# Side-chain replacements in a minibinder against serine O-acetyltransferase

The target was an actinomycete serine O-acetyltransferase, or possibly one domain of it: MGIMEKLVYLRGHPLLGRAARELLLVYGVDFPKEVSLGPELQLQHRGMGTVIHPLTKIGRGVTLYHQVTIGRADAHVPWQQSKMVGIEIGDGAVLYPGVKILGGPGVTRVGESAIIAANAVVTCSVPDNEIWGGVPAKKLSDRA

The starting minibinder had 63 residues: DDDDDDDDDDDDDDERREDLEFLAAVSLFARRRFRRLARNGNEKEGIRVVVAMFAAAAAVLLS

Predicted structure:
């Protein structure tokens, strides 16, 4: 587990968490303490430029590349009027460089072991074990 | 392609380099933050911030 992942797991520490989050920001990683995070996170390329919405739940063994954005599809609307509940990233999912997960109404879920191809823009839930790509993201194949 | 033993030796050098680069980044950022806070009359807060940053760095490197 590299230095960046260790900083992420330190982000909620009562004494050190603020410092850990500031050090993450030095590397361009915005990882809120509110994010529910499973074990064995893998950050590729230090996760540089990755931004995660606080209402995100991340499962076990997720791989996040650099410049991944997890955020609201409706950020132009005041939060009080948003119908977004949250965003879920299933166990073993892989989000390649530049992926955007844009949460719509309710819960947007990237399924277990799903793969999201580089620069894809996901605007709806992705089933388990599927590979999706493009803008907007569409199914490319099943995961073998 | 062959499982060359040199790869295992190079892992120790890469980890040491990564640790040193991290400490250098912490030092530069902490110094900059301290100078900004001290310039604005917040020297005691600057000290607390620097201590917290190095403590977080130590926790990560020693874990």

The site was largely helical, with a hydrophobic surface that included target I3, L7, L10, L16, A19, L23, V26 and Y27, and charges at target K6, R18, E22 and R46. The binder faced it with two helices. Each design was compared with the best found up to that point, called the parent sequence. All structures and outcomes were computed predictions rather than measurements, and real binding may differ.

## F29Y, A55R, V60L and L61A

This variant was predicted to behave as a severely compromised binder. In the parent sequence, binder F29 lay against target V26, and binder V60 and L61 shared target I3. The variant could not be placed reliably. A55R put a charge where alanine had grazed hydrophobic target L16, a plausible liability that could not be separated from the other replacements.

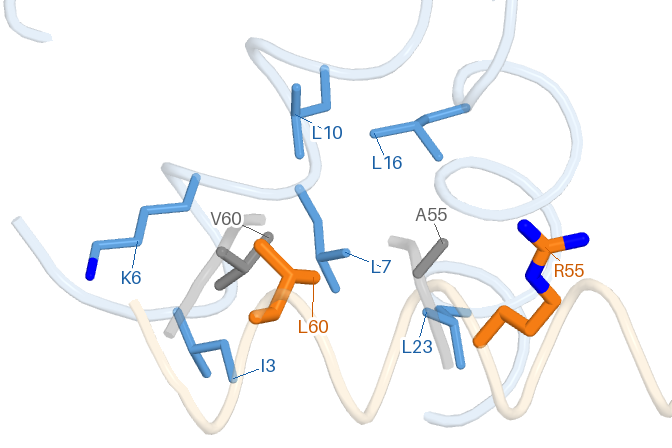
V60L and A55R with target I3, K6, L7 and L16, showing old side chains in gray, new ones in orange and target residues in blue. Only one of the repeated predictions is pictured each time, with dashes for its possible hydrogen bonds; the discussion ignores those that don't recur across predictions.

## E21V, R33Q, A55L and S63Q

Built from the parent sequence, this design was the weaker predicted binder. E21V and R33Q removed salt bridges to target R46 and E22, respectively. Binder L55 gained packing against target L16, and binder Q63 against target K6 while keeping its backbone hydrogen bond. The added packing apparently did not repay the lost charge pairs.

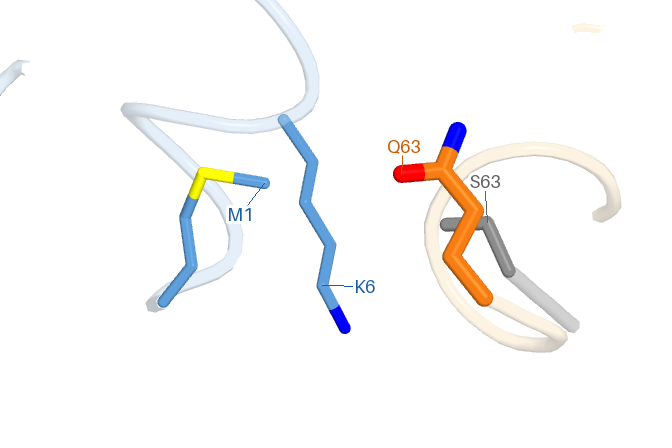
S63Q beside target M1 and K6.

## A55M, A56S, A57T and A59G

Predicted affinity fell sharply with these replacements. The original alanines, all in the second helix, had lightly touched a patch including target L10, L16 and L23. No dependable bound arrangement emerged. Hydroxyl groups may have suited this nonpolar patch poorly, and glycine may have loosened the helix.

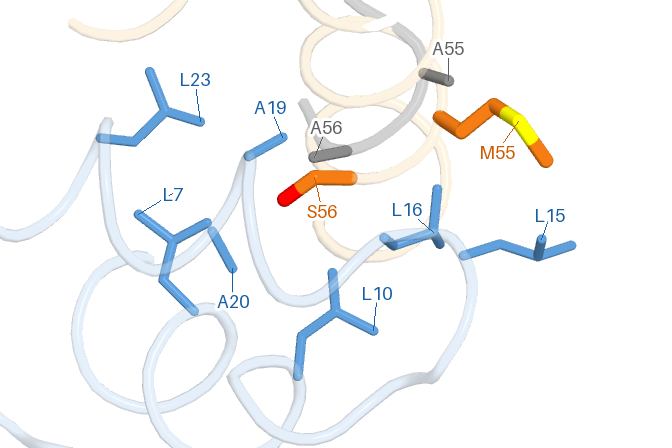
A56S and A55M with target L10, L16, A19 and L23.

## F29R, M53A, V60T and S63T

The variant was modelled as a greatly impaired binder, with no trustworthy position on the target. It placed a charge where binder F29 had met target V26, shortened the methionine lying against target E22, and added a hydroxyl where binder V60 had met target I3, K6 and L7. Any of these could have disrupted packing.

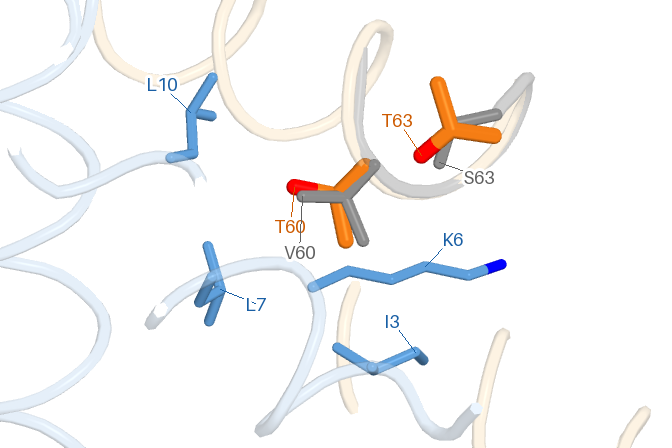
V60T and S63T with target I3, K6, L7 and L10.

## A25I

The A25I variant was predicted to bind more strongly than the parent sequence. Alanine in the first helix had scarcely reached target Y27, whereas isoleucine packed against it, and binder M53 gained contact with target L23. The larger nonpolar side chain probably filled space beside the aromatic ring. A25I was carried forward.

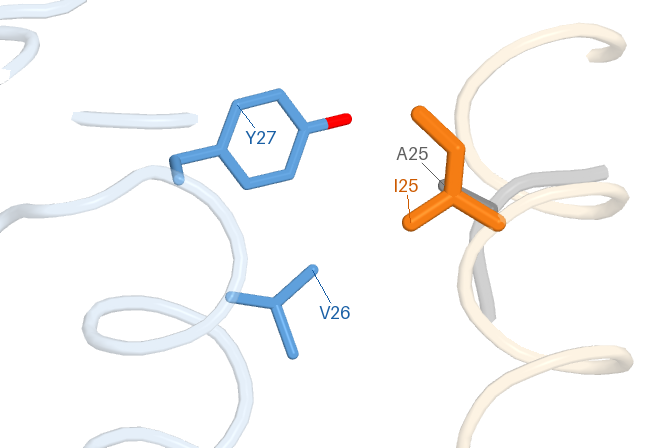
A25I beside target V26 and Y27.

## F22L, V60W, L61I and S63D

Computed affinity dropped steeply for this design, and its placement was uncertain. F22L removed a ring that had contacted target I3, L7 and Y27, while tryptophan may have been too bulky for the space binder V60 occupied. Neither explanation was tested alone.

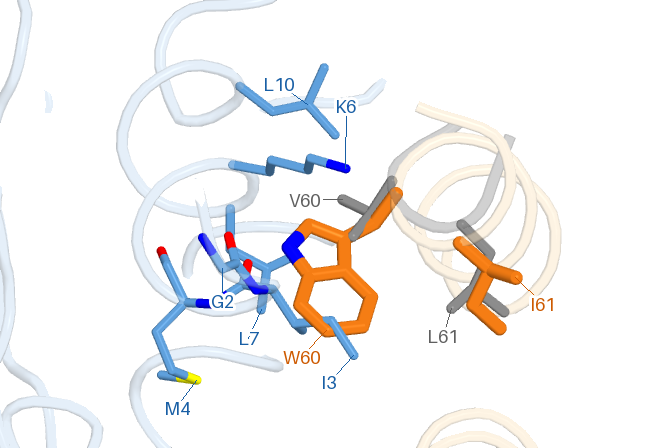
V60W and L61I, overlaid on the parent pose, with target I3, K6 and L7.

## F22H

Variant F22H behaved in the prediction as a far poorer binder. Phenylalanine had bridged target I3, L7 and Y27, but histidine yielded no reliable complex. Its smaller, more polar ring was presumably a poor substitute among these hydrophobic side chains.

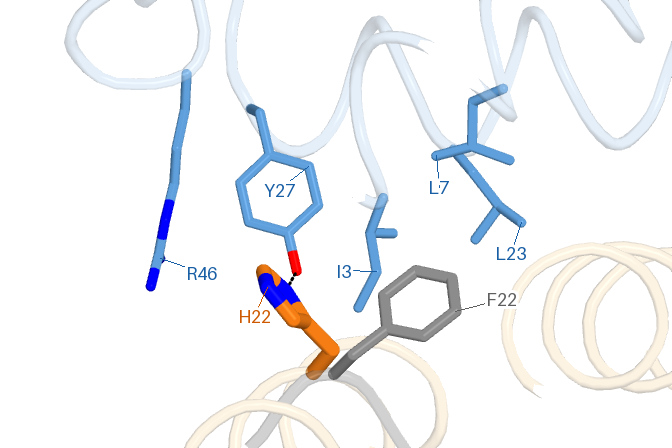
F22H with target I3, L7, L23 and Y27.

## D19N, E21A, F29L and L61F

Derived from the same parent sequence, this variant was expected to bind much more weakly. E21A removed the salt bridge to target R46. Binder L29 still met target V26, binder F61 still met target I3, and binder N19 only brushed it. New contacts even formed with target L10 and K6. The lost charge pair was the clearest suspect, although the contacts did not fully explain so large a decline.

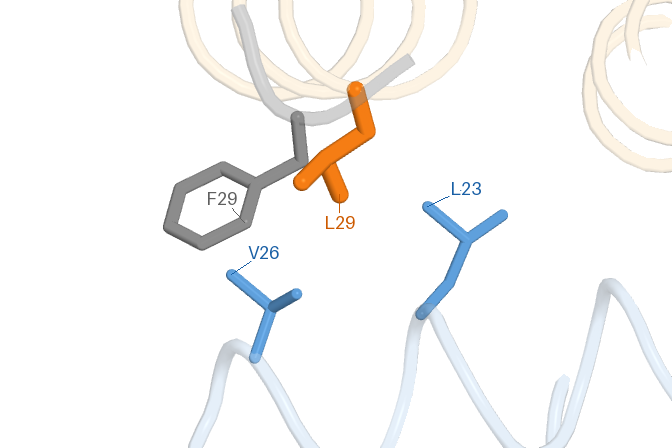
F29L beside target L23 and V26.

## M53F

Predicted affinity stayed about level with M53F. Methionine had rested against target L23, and phenylalanine extended that packing to target A19 and E22. Binder E18, however, lost contact with target I3, perhaps offsetting the gain. The parent sequence was kept.

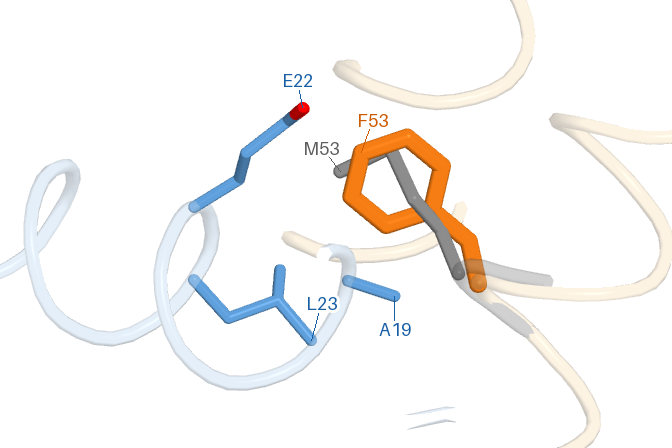
M53F with target A19, E22 and L23.

## F22L, R33D, V60N and L61I

This design was predicted to be a badly weakened binder and had no credible bound position. It removed the ring of binder F22 and put a polar amide where binder V60 had covered target I3 and L7. R33D also introduced a negative charge near target E22, so both poorer packing and repulsion may have contributed.

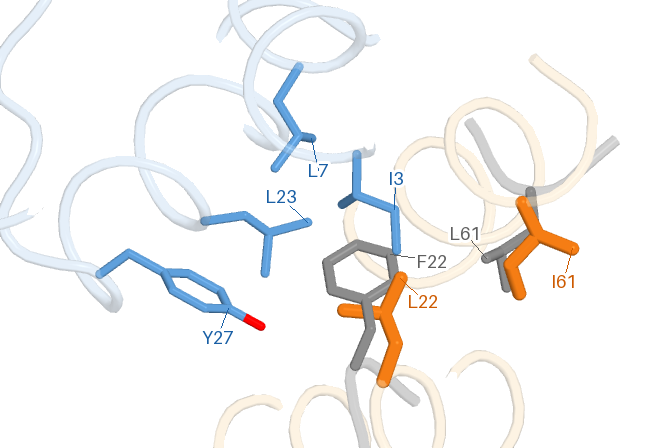
F22L and L61I, overlaid on the parent pose, with target I3, L7, L23 and Y27.

## A56V

The A56V variant was modelled as neither stronger nor weaker than the parent sequence. Valine turned glancing contacts with target L16, A19, A20 and L23 into packing, and binder V60 and S63 gained hydrogen bonds to target K6. The contacts did not explain the lack of benefit, and the parent sequence remained unchanged.

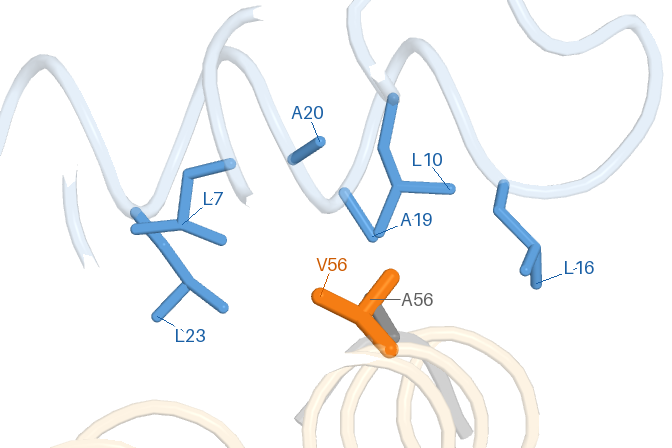
A56V with target L16, A19, A20 and L23.

## F22I

Expected affinity fell markedly with F22I. Isoleucine retained target I3 and L7 but lost target Y27. Binder E18 and V60 also lost packing against target I3, as did binder M53 against target L23. Together with F22H, this suggested that the position needed both the hydrophobicity and the reach of phenylalanine.

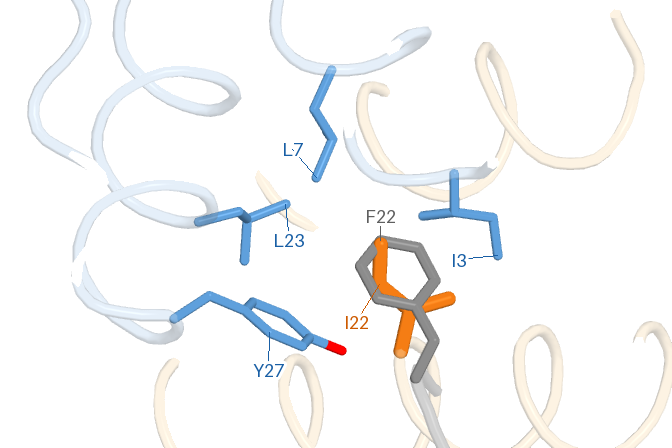
F22I with target I3, L7, L23 and Y27.

## D19N, F29M, M53F and A56V

This variant was predicted to behave as an improved binder, and all four replacements were carried forward. Binder M29 preserved the contact with target V26, binder F53 covered target A19, E22 and L23, and binder V56 settled against target L16. Binder N19 still only skimmed target I3. Elsewhere, binder E18 exchanged its contact with target I3 for a salt bridge to target R46, while binder I25 and A55 gained packing against target V26 and L16, respectively.

Because M53F and A56V had each made little difference alone, the benefit may have come from their combination, from D19N or F29M, or from a joint adjustment of the two helices.

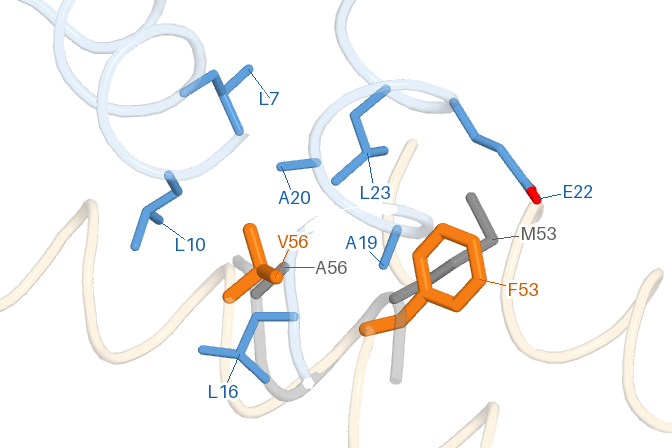
A56V and M53F with target L16, A19, E22 and L23.

## A59I

Built from the new parent sequence, A59I was predicted to bind about equally well. Isoleucine packed against target L10, which alanine had only grazed. That contact apparently added little, and the replacement was not retained.

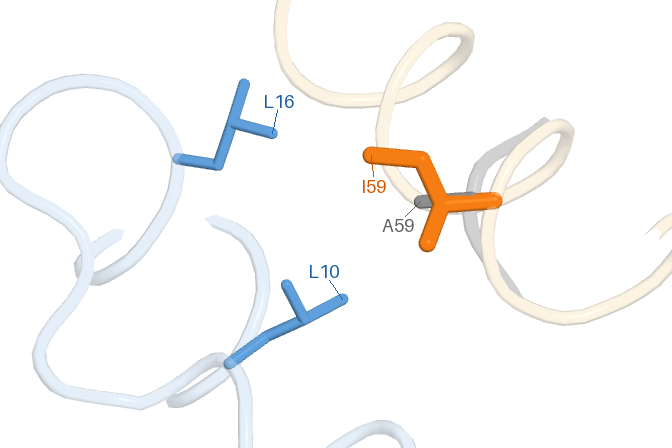
A59I beside target L10 and L16.

## A52I

Computed affinity was essentially unchanged by A52I. Alanine had lightly touched target L15, L16 and A19. Isoleucine packed against target L16, but binder A55 lost its own contact with that leucine, suggesting an even exchange. The parent sequence stood.

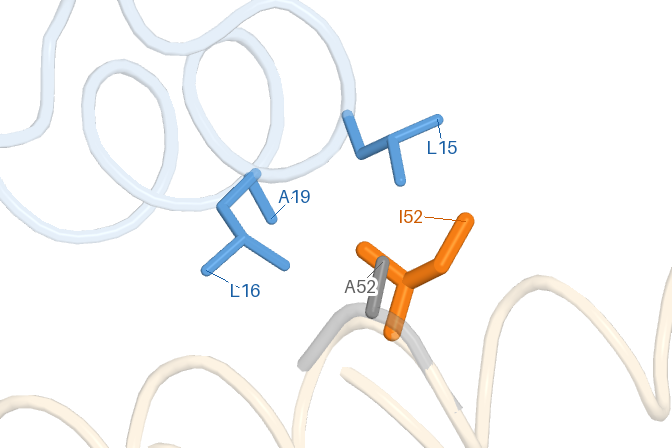
A52I with target L15, L16 and A19.

## V26D, R33K, F53D and A59G

The design was modelled as a heavily compromised binder, without a well-defined complex. Binder V26 and F53 had both covered target L23, and the latter also adjoined target E22. Aspartates there would probably be costly to bury and could repel that glutamate. Altering binder R33, the glutamate's salt-bridge partner, and placing glycine in a helix may also have mattered.

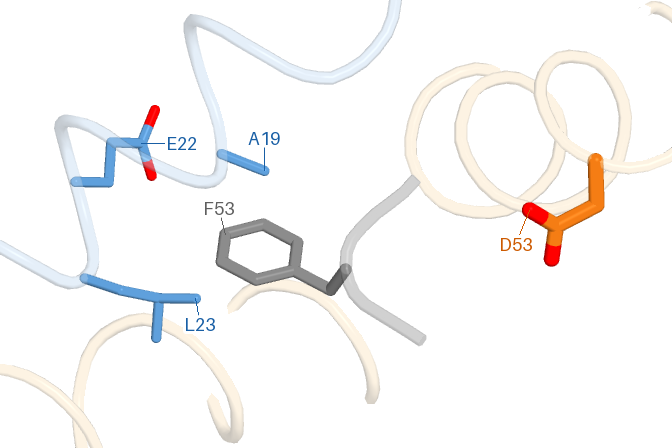
F53D, overlaid on the parent pose, with target A19, E22 and L23.

## A24R

The A24R variant was expected to bind neither better nor worse than the parent sequence and was not adopted. Neither side chain made a persistent contact with the target, which probably explained why a large, charged residue was tolerated.

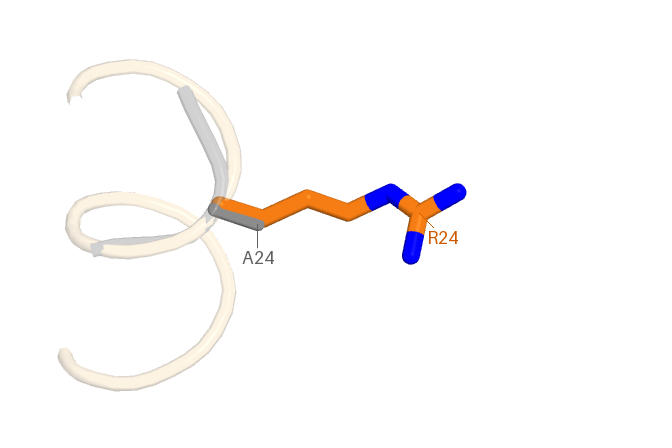
A24R, with no target residue near enough to be drawn.

## The design carrying D19N, A25I, F29M, M53F and A56V

The best design had a confidently modelled interface and was predicted to bind far better than the starting minibinder. Its sequence was: DDDDDDDDDDDDDDERRENLEFLAIVSLMARRRFRRLARNGNEKEGIRVVVAFFAVAAAVLLS

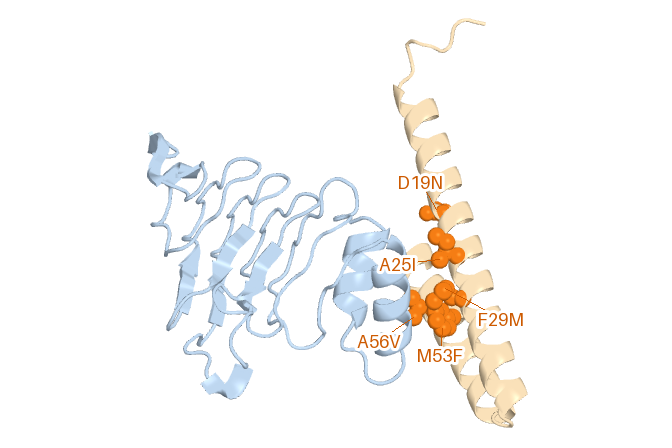
The whole final complex, with the target in pale blue, the binder in pale orange and side chains differing from the start as orange spheres.

The predictions favored a broad hydrophobic face supported by complementary charges. On the first helix, binder F22 was the clearest requirement, spanning target I3, L7, L23 and Y27, and neither histidine nor isoleucine could replace it. Isoleucine at binder position 25, against target V26 and Y27, was the only replacement that helped alone. Nonpolar binder V26 and M29 completed this face, while binder E18 and E21 paired with target R46, and binder R33 paired with target E22 despite lying near the like charge of target R18.

On the second helix, the favored design placed aromatic binder F53 over target A19, E22 and L23, small nonpolar binder A55 and V56 against target L16, and aliphatic binder V60 and L61 against target I3. Binder N19, M29, F53 and V56 were beneficial only as a group, and further bulk at binder position 52 or 59 brought no clear gain. The predictions disfavored designs that removed the salt bridges, put polar or charged side chains on the hydrophobic face, or introduced glycine into the second helix, although each of these lessons rested on designs with several replacements.